Client: My target is a DUF5082 domain-containing protein from Bacillaceae: MGIYVELSSLQGLINGKASDIADQLRRLREAKTEINREQNLLLGEIRNLRRPDLSDQWVGSLSDRYDADREASYQSMVQIGNEQYDLYQRVIDSRIHALEAQQSHFSFLGSLAHEAESLLHKGEGYAEDVSAKINHIKGRVF

My starting design is an 80-residue minibinder: EEEEEEEEEEEKKKELKKAKKKMKKAIKILKKAAEEEWEIVEDIPLPDDVSGAGKELKRMLKKVKKALDKLEEKIDKYLD

Structure prediction before any mutation:
């Protein structure tokens, strides 16, 4: 029940972490795709804020104030649609890159666990070496 | 002359009512688009650092939605 069970448990932990990372990456990539689609829809619709042109029917200082407020709202929507949506997508990209690095890390730990398994199959004379590899992997998982 | 001016004022009011309906439709479409962006961001389970950026986007969209509400109120008040 000793080293074989301990190594098997460690392999399960590594695989579980890798699966969790893969699920998070999938969700983040889906979110980015949806955010980009909604960004494009919004940018297409903000043009409607500049219609209709009322300048033929409504003149004076109150009309000038309304037109200024409409243009300010339009410019705010353009800024949000371009800059804030892009910022959100860049934050998502930064998180994706961090998770991809973690994915590589656990892939490497999986390789080390496979090496420990190979040593275990060589016989009892390698038990101390396998135990050292297990402890090394444990320090890098936690 | 005086009768002609009254007919021009009534024609202006009719055109402004048409323009009001068009502007309110445009505002409704934009508010719906902002609300859909709000819902999509909330429905996707994202890590905390990412959800902070999403909350800021929602805050900005809510602010613009309030500005659009004020524009709608102004055109309503003008046509009264």
């Amino acid at each position: 029940m000793g080293i074989y069970v301990e190594l098997s448990s460690l392999q399960g932990l590594i695989n579980g972490k890798a699966s969790d990372i893969a699920d998070q990456l999938r969700r983040l990539r889906e979110a980015k795709t949806e955010i980009n689609r909604e960004q494009n829809l919004l940018l297409g619709e903000i043009r409607n804020l500049r219609r209709p042109d009322l300048s033929d029917q409504w003149v004076g200082s109150l009309s000038d104030r309304y037109d200024a407020d409409r243009e300010a709202s339009y410019q705010s929507m353009v800024q949000i649609g371009n800059e804030q949506y892009d910022l959100y997508q860049r934050v998502i990209d930064s998180r994706i890159h961090a998770l991809e690095a973690q994915q590589s890390h656990f892939s490497f730990l999986g390789s080390l666990a496979h090496e420990a398994e190979s040593l275990l199959h060589k016989g009892e004379g390698y038990a101390e070496d396998v135990s050292a590899k297990i402890n090394h992997i444990k320090g890098r998982v936690f | 002359e005086e009768e002609e001016e009254e007919e021009e004022e009534e024609e202006k009011k009719k055109e402004l009512k048409k323009a009001k309906k068009k502007m309110k439709k445009a505002i409704k479409i934009l508010k719906k688009a902002a609300e859909e962006e709000w819902e999509i961001v909330e429905d996707i389970p994202l890590p905390d650092d990412v959800s902070g950026a999403g909350k800021e986007l929602k805050r900005m969209l809510k602010k613009v939605k309030k500005a659009l509400d004020k524009l709608e109120e102004k055109i309503d008040k003008y046509l009264d």

How does it sit?

Consultant: All structures and binding outcomes here are computed, not measured. Two binder helices and their connecting loop lie against a mostly helical site. On the first helix, Leu30 meets target Glu45, Ile46, Leu49 and Met77. On the second, Leu57 meets target Tyr85 and Tyr88, and Leu71 meets target Tyr66, Asp69 and Arg70. This design is our first reference.

Client: Does the binder attach better after Glu15Asp/Glu37Gln/Ile44Thr/Leu46Tyr?

Consultant: No, it is predicted to attach less well. Binder Ile44 originally touches target Ala31, and threonine may be too polar there, but the variant has no reliable pose to inspect.

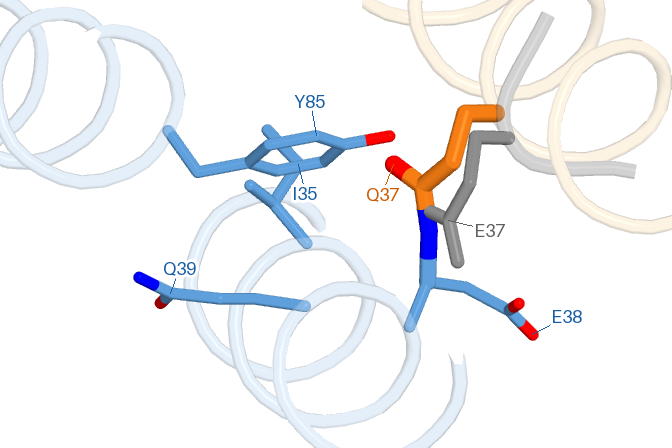
Glu37Gln near target Ile35, Glu38 and Tyr85, with the old side chain gray, the new orange and target residues blue. In every panel, a dashed line is a polar contact in that particular model; a bond that most other predictions lack is treated as absent in the text.

Client: What consequence does Ile40His/Pro47Tyr/Gly54Tyr/Val64Tyr have?

Consultant: Predicted binding weakens, and the placement is uncertain. Binder Val64 normally rests against target Met77 and Ile80, where tyrosine may be too bulky.

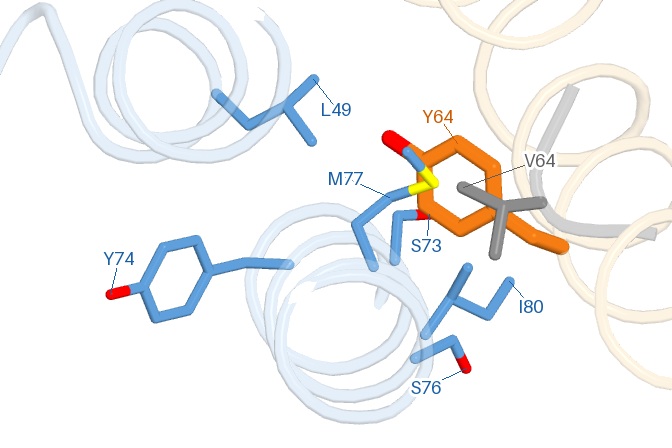
Val64Tyr beside target Ser76, Met77 and Ile80.

Client: Would Glu15Ser/Glu37Leu/Val50Ile/Ile75Met be a stronger or weaker candidate?

Consultant: Weaker, by prediction. In the reference, binder Val50 touches target Ile92 and Arg95, but without a dependable new pose, contacts cannot explain the decline.

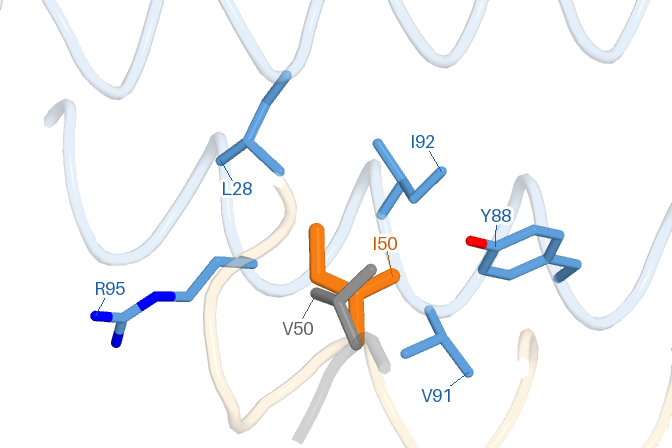
Val50Ile, superimposed near target Val91, Ile92 and Arg95.

Client: After Leu30Phe/Glu37Ala/Ile40Ala/Leu68Glu, does it bind more or less avidly?

Consultant: Less avidly, as modelled, with no settled arrangement. Both replaced leucines contact target Leu49, and that greasy patch may tolerate a ring or a charge poorly.

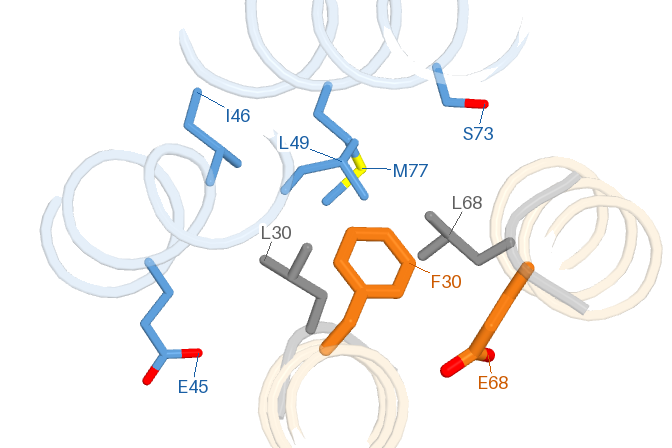
Leu30Phe/Leu68Glu, superimposed near target Ile46, Leu49 and Met77.

Client: Does Leu71Phe/Tyr78Phe improve attachment?

Consultant: No, predicted attachment is poorer, and the pose is unclear. A ring at binder position 71 may crowd target Tyr66, or the lost hydroxyl at position 78 may matter beside target Trp58.

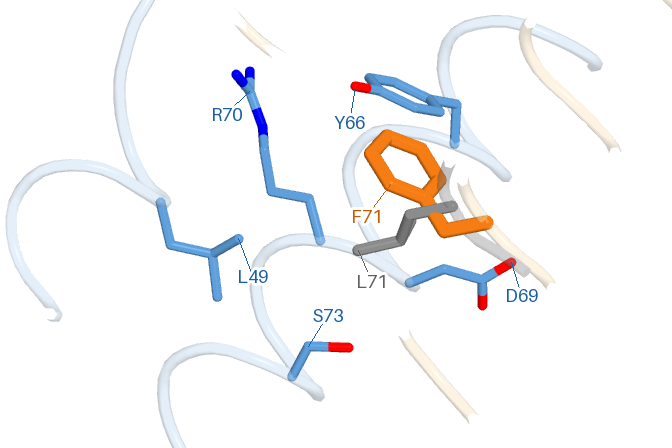
Leu71Phe, superimposed near target Tyr66, Asp69 and Arg70.

Client: What does Lys22Ile/Asp49Ala/Gly54Leu/Lys74Ser do to binding?

Consultant: It is expected to weaken. Serine cannot keep binder Lys74's salt bridge to target Asp69, but no trustworthy pose emerges, so the cause stays open.

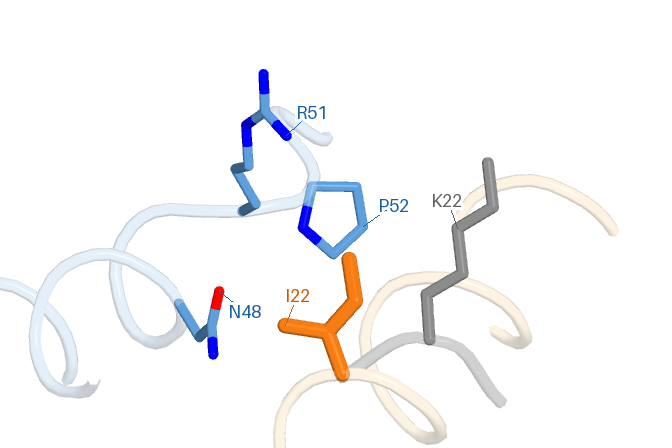
Lys22Ile, superimposed near target Asn48, Arg51 and Pro52.

Client: Is Glu15Leu/Met60Gln/Lys74Ser/Lys77Glu a stronger or weaker candidate?

Consultant: Stronger, the prediction suggests, and it becomes the reference. Binder Glu15 touches only target Gln57, whereas leucine also reaches target Pro52 and Leu54, plausibly suiting their nonpolar surfaces. Binder Gln60 keeps methionine's partners, and Glu77 has no lasting contact. The salt bridge to target Asp69 disappears, so it seems dispensable here.

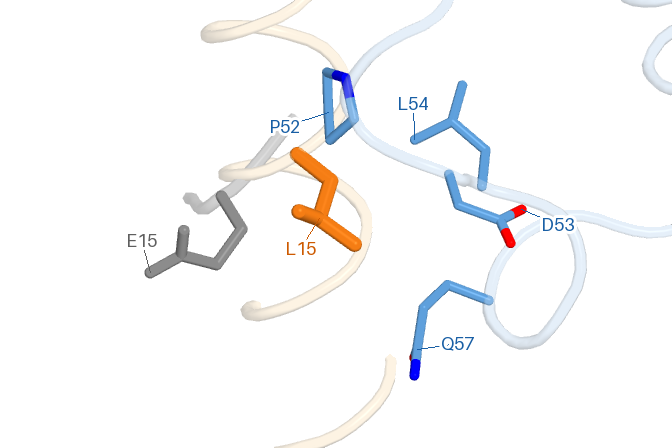
Glu15Leu, superimposed near target Pro52, Leu54 and Gln57.

Client: Is binding more or less avid with Glu37Gln/Ile44Val/Glu56Phe/Ala67Val?

Consultant: Far less avid, as computed. In the reference, binder Ile44 leans on target Arg27 and Leu28, while the other three positions only graze the target. Valine may fall short, though there is no credible pose to check.

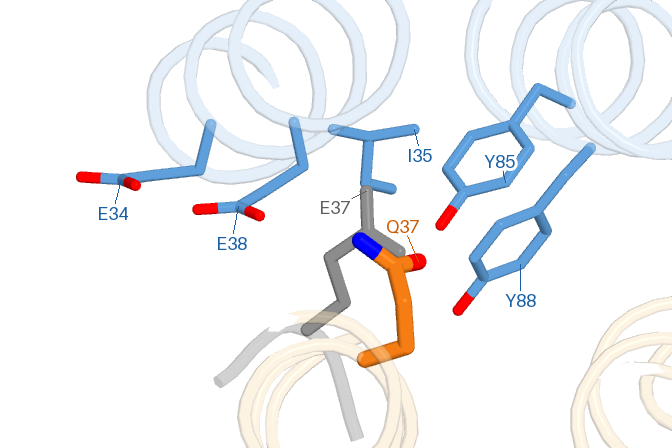
Glu37Gln beside target Ile35, Glu38 and Tyr85.

Client: Does it attach better with Glu37Gly/Trp38Tyr?

Consultant: Yes, it is predicted to attach far better, making this the reference. Binder Gly37 only brushes target Glu38 and Tyr85, and neither ring at binder position 38 makes steady contact. The binder shifts, bringing its Ala19 onto target Pro52 and its Leu30 onto target Glu45, while its Leu15 leaves target Pro52 and Gln57. Removing an acid near target Glu38 may ease repulsion, but earlier variants that remove it fare worse, so that alone is no guarantee.

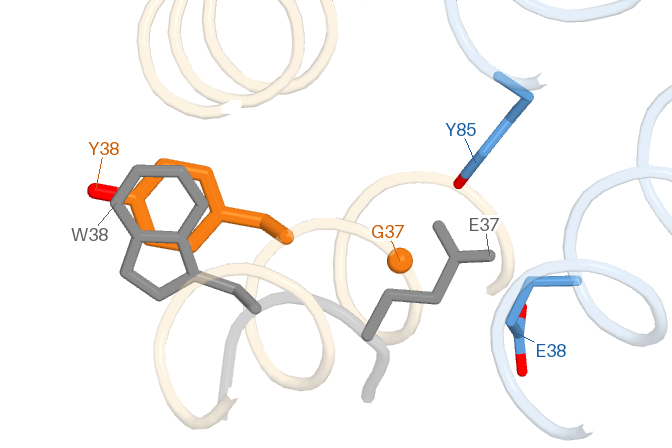
Glu37Gly/Trp38Tyr, superimposed near target Glu38 and Tyr85.

Client: What follows from Ala26Lys/Leu68Val?

Consultant: Modelled binding becomes weaker. Binder Lys26 adds hydrogen bonds to the backbone of target Asn48 and Arg51, but brings positive charge near that arginine. Binder Val68 keeps target Met77 and loses target Leu49. Repulsion or lost packing may outweigh the new bonds.

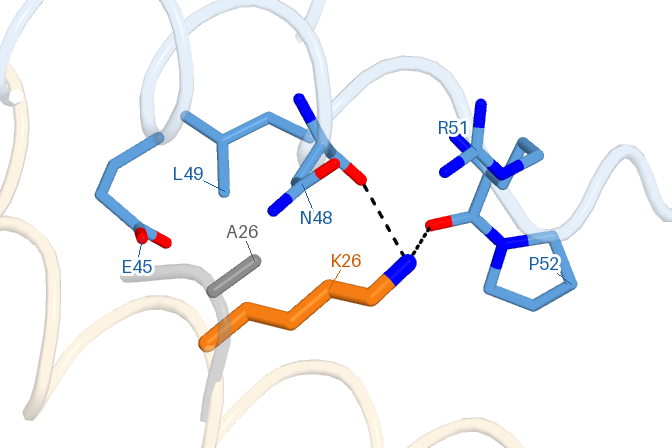
Ala26Lys beside target Asn48 and Arg51.

Client: Would Met23Trp/Ala33Tyr/Ala53Lys/Ile75Phe make a stronger or weaker candidate?

Consultant: A stronger one, by prediction, and it becomes the reference. Binder Met23 touches only target Tyr66; tryptophan adds target Arg51, Pro52, Leu54 and Arg70, hydrogen bonding to the backbone of the first two. Binder Tyr33 extends from target Leu41 to Leu42 and Glu45, binder Phe75 settles against target Tyr66, and binder Lys53 lies along target Tyr88 and Val91. The rings probably cover unused surface, though no substitution can take sole credit.

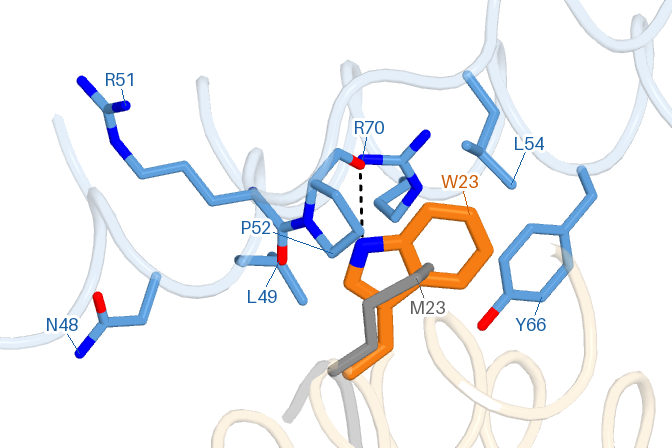
Met23Trp among target Arg51, Pro52, Leu54, Tyr66 and Arg70.

Client: After Ile29Gln/Leu46Ala/Leu57Arg/Leu71Ile, does it bind more or less avidly?

Consultant: Much less avidly, the prediction indicates. Binder position 46 loses target Leu28 and Tyr88, position 57 loses target Tyr85, and position 71 trades its partners for target Ser73 and Met77 as the pose shifts. Those leucines may hold the binder in register.

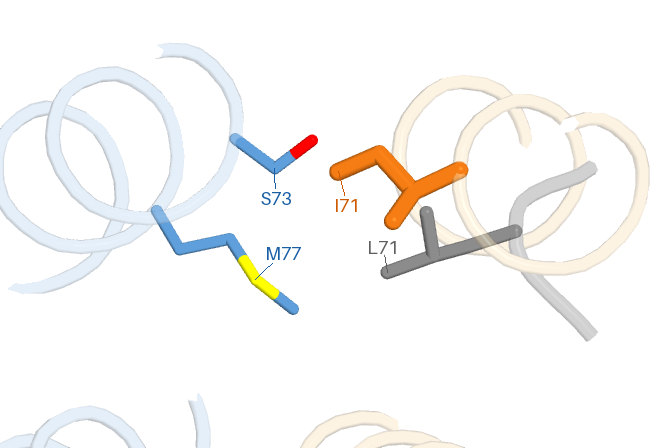
Leu71Ile, superimposed near target Ser73 and Met77.

Client: Is attachment better after Ala19Phe/Lys22Glu/Gly37Lys/Leu57Ile?

Consultant: No, it is expected to be far poorer. Binder Phe19, Lys37 and Ile57 all gain contacts, but binder Glu22 lets go of target Pro52, and binder Trp23 loses its hydrogen bond to that proline. The new phenylalanine may compete with the tryptophan for the same surface.

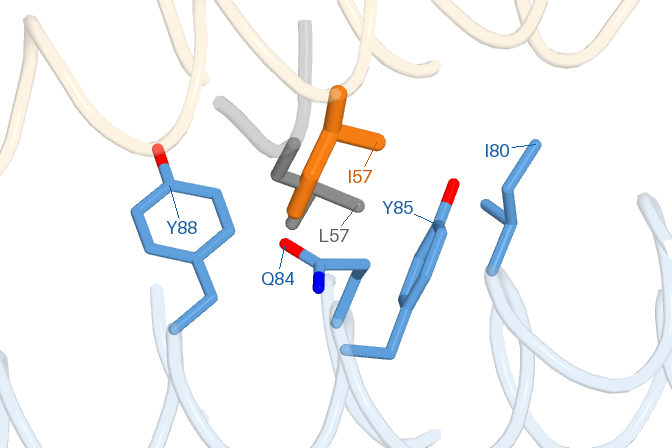
Leu57Ile beside target Gln84, Tyr85 and Tyr88.

Client: How does Lys22Leu/Leu30Met/Leu68Val/Leu71Lys affect binding?

Consultant: Predicted binding weakens sharply, leaving no convincing pose. In the reference, binder Leu30 and Leu68 share target Met77, and binder Leu71 lies against target Tyr66. Reshaping two leucines and charging the third plausibly disrupts this core.

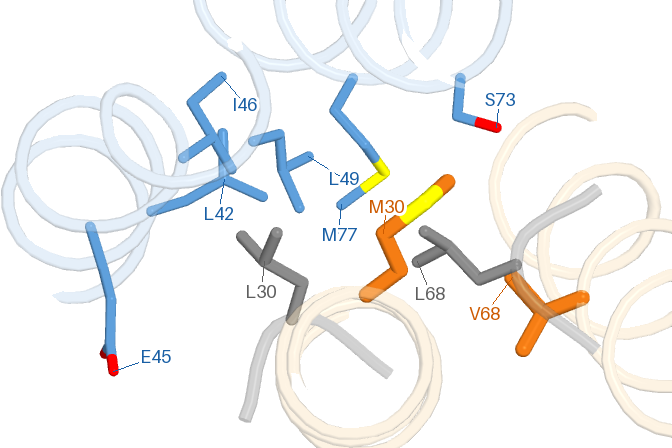
Leu30Met/Leu68Val near target Ile46, Leu49 and Met77.

Client: Is the Leu15Ile/Leu30Val/Glu36Asp/Phe75Tyr variant stronger or weaker?

Consultant: Weaker, as modelled. Binder Val30 no longer reaches target Leu49, which may outweigh binder Ile15's closer contact with target Leu54. Binder Asp36 still faces the like charge of target Glu38, and binder Tyr75 stays on target Tyr66.

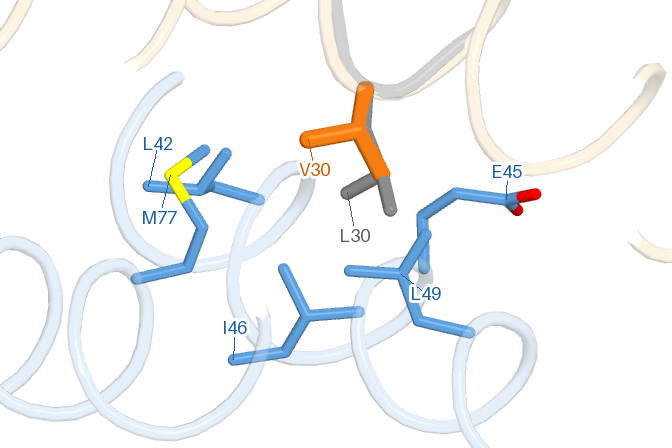
Leu30Val beside target Glu45, Ile46, Leu49 and Met77.

Client: With Ile44Glu/Tyr78Asp, is binding more or less avid?

Consultant: Less avid, by prediction. Binder position 44 gives up target Ala31, Ile35 and Tyr88 and puts an acid near target Glu30. Binder Asp78 gains a salt bridge to target Arg65 and a hydrogen bond to target Tyr66, but loses target Trp58. The polar gains apparently do not repay the lost packing.

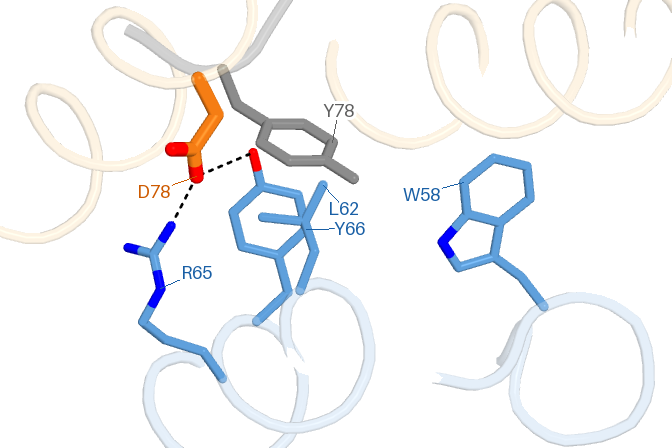
Tyr78Asp among target Trp58, Leu62, Arg65 and Tyr66.

Client: Which design comes out best?

Consultant: The one combining Glu15Leu/Met60Gln/Lys74Ser/Lys77Glu, Glu37Gly/Trp38Tyr and Met23Trp/Ala33Tyr/Ala53Lys/Ile75Phe. It has a confidently modelled interface and is predicted to bind far better than the start: EEEEEEEEEEEKKKLLKKAKKKWKKAIKILKKYAEEGYEIVEDIPLPDDVSGKGKELKRQLKKVKKALDKLEESFDEYLD

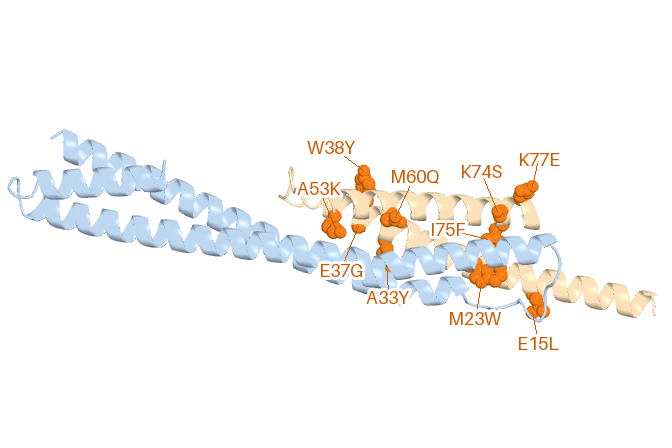
The whole final complex, with the target pale blue, the binder pale orange and side chains that differ from the start as orange spheres.

Client: What does this target want from a binder?

Consultant: The predictions favor a long nonpolar face, with leucines at binder positions 30, 46, 57, 68 and 71 and isoleucine at 44, covering target Leu28, Ile35, Leu49, Tyr66, Met77 and Tyr88. They also favor aromatic rings around it: binder Trp23 by target Pro52, Tyr33 by target Leu41, Phe75 by target Tyr66 and Tyr78 by target Trp58. Glycine at binder position 37 does well together with tyrosine at 38.

They disfavor variants that shorten, enlarge or charge those core side chains, or that add a like charge beside target Arg51 or Glu30, even when hydrogen bonds are gained. Because the substitutions come in groups, each preference at a single position remains an inference.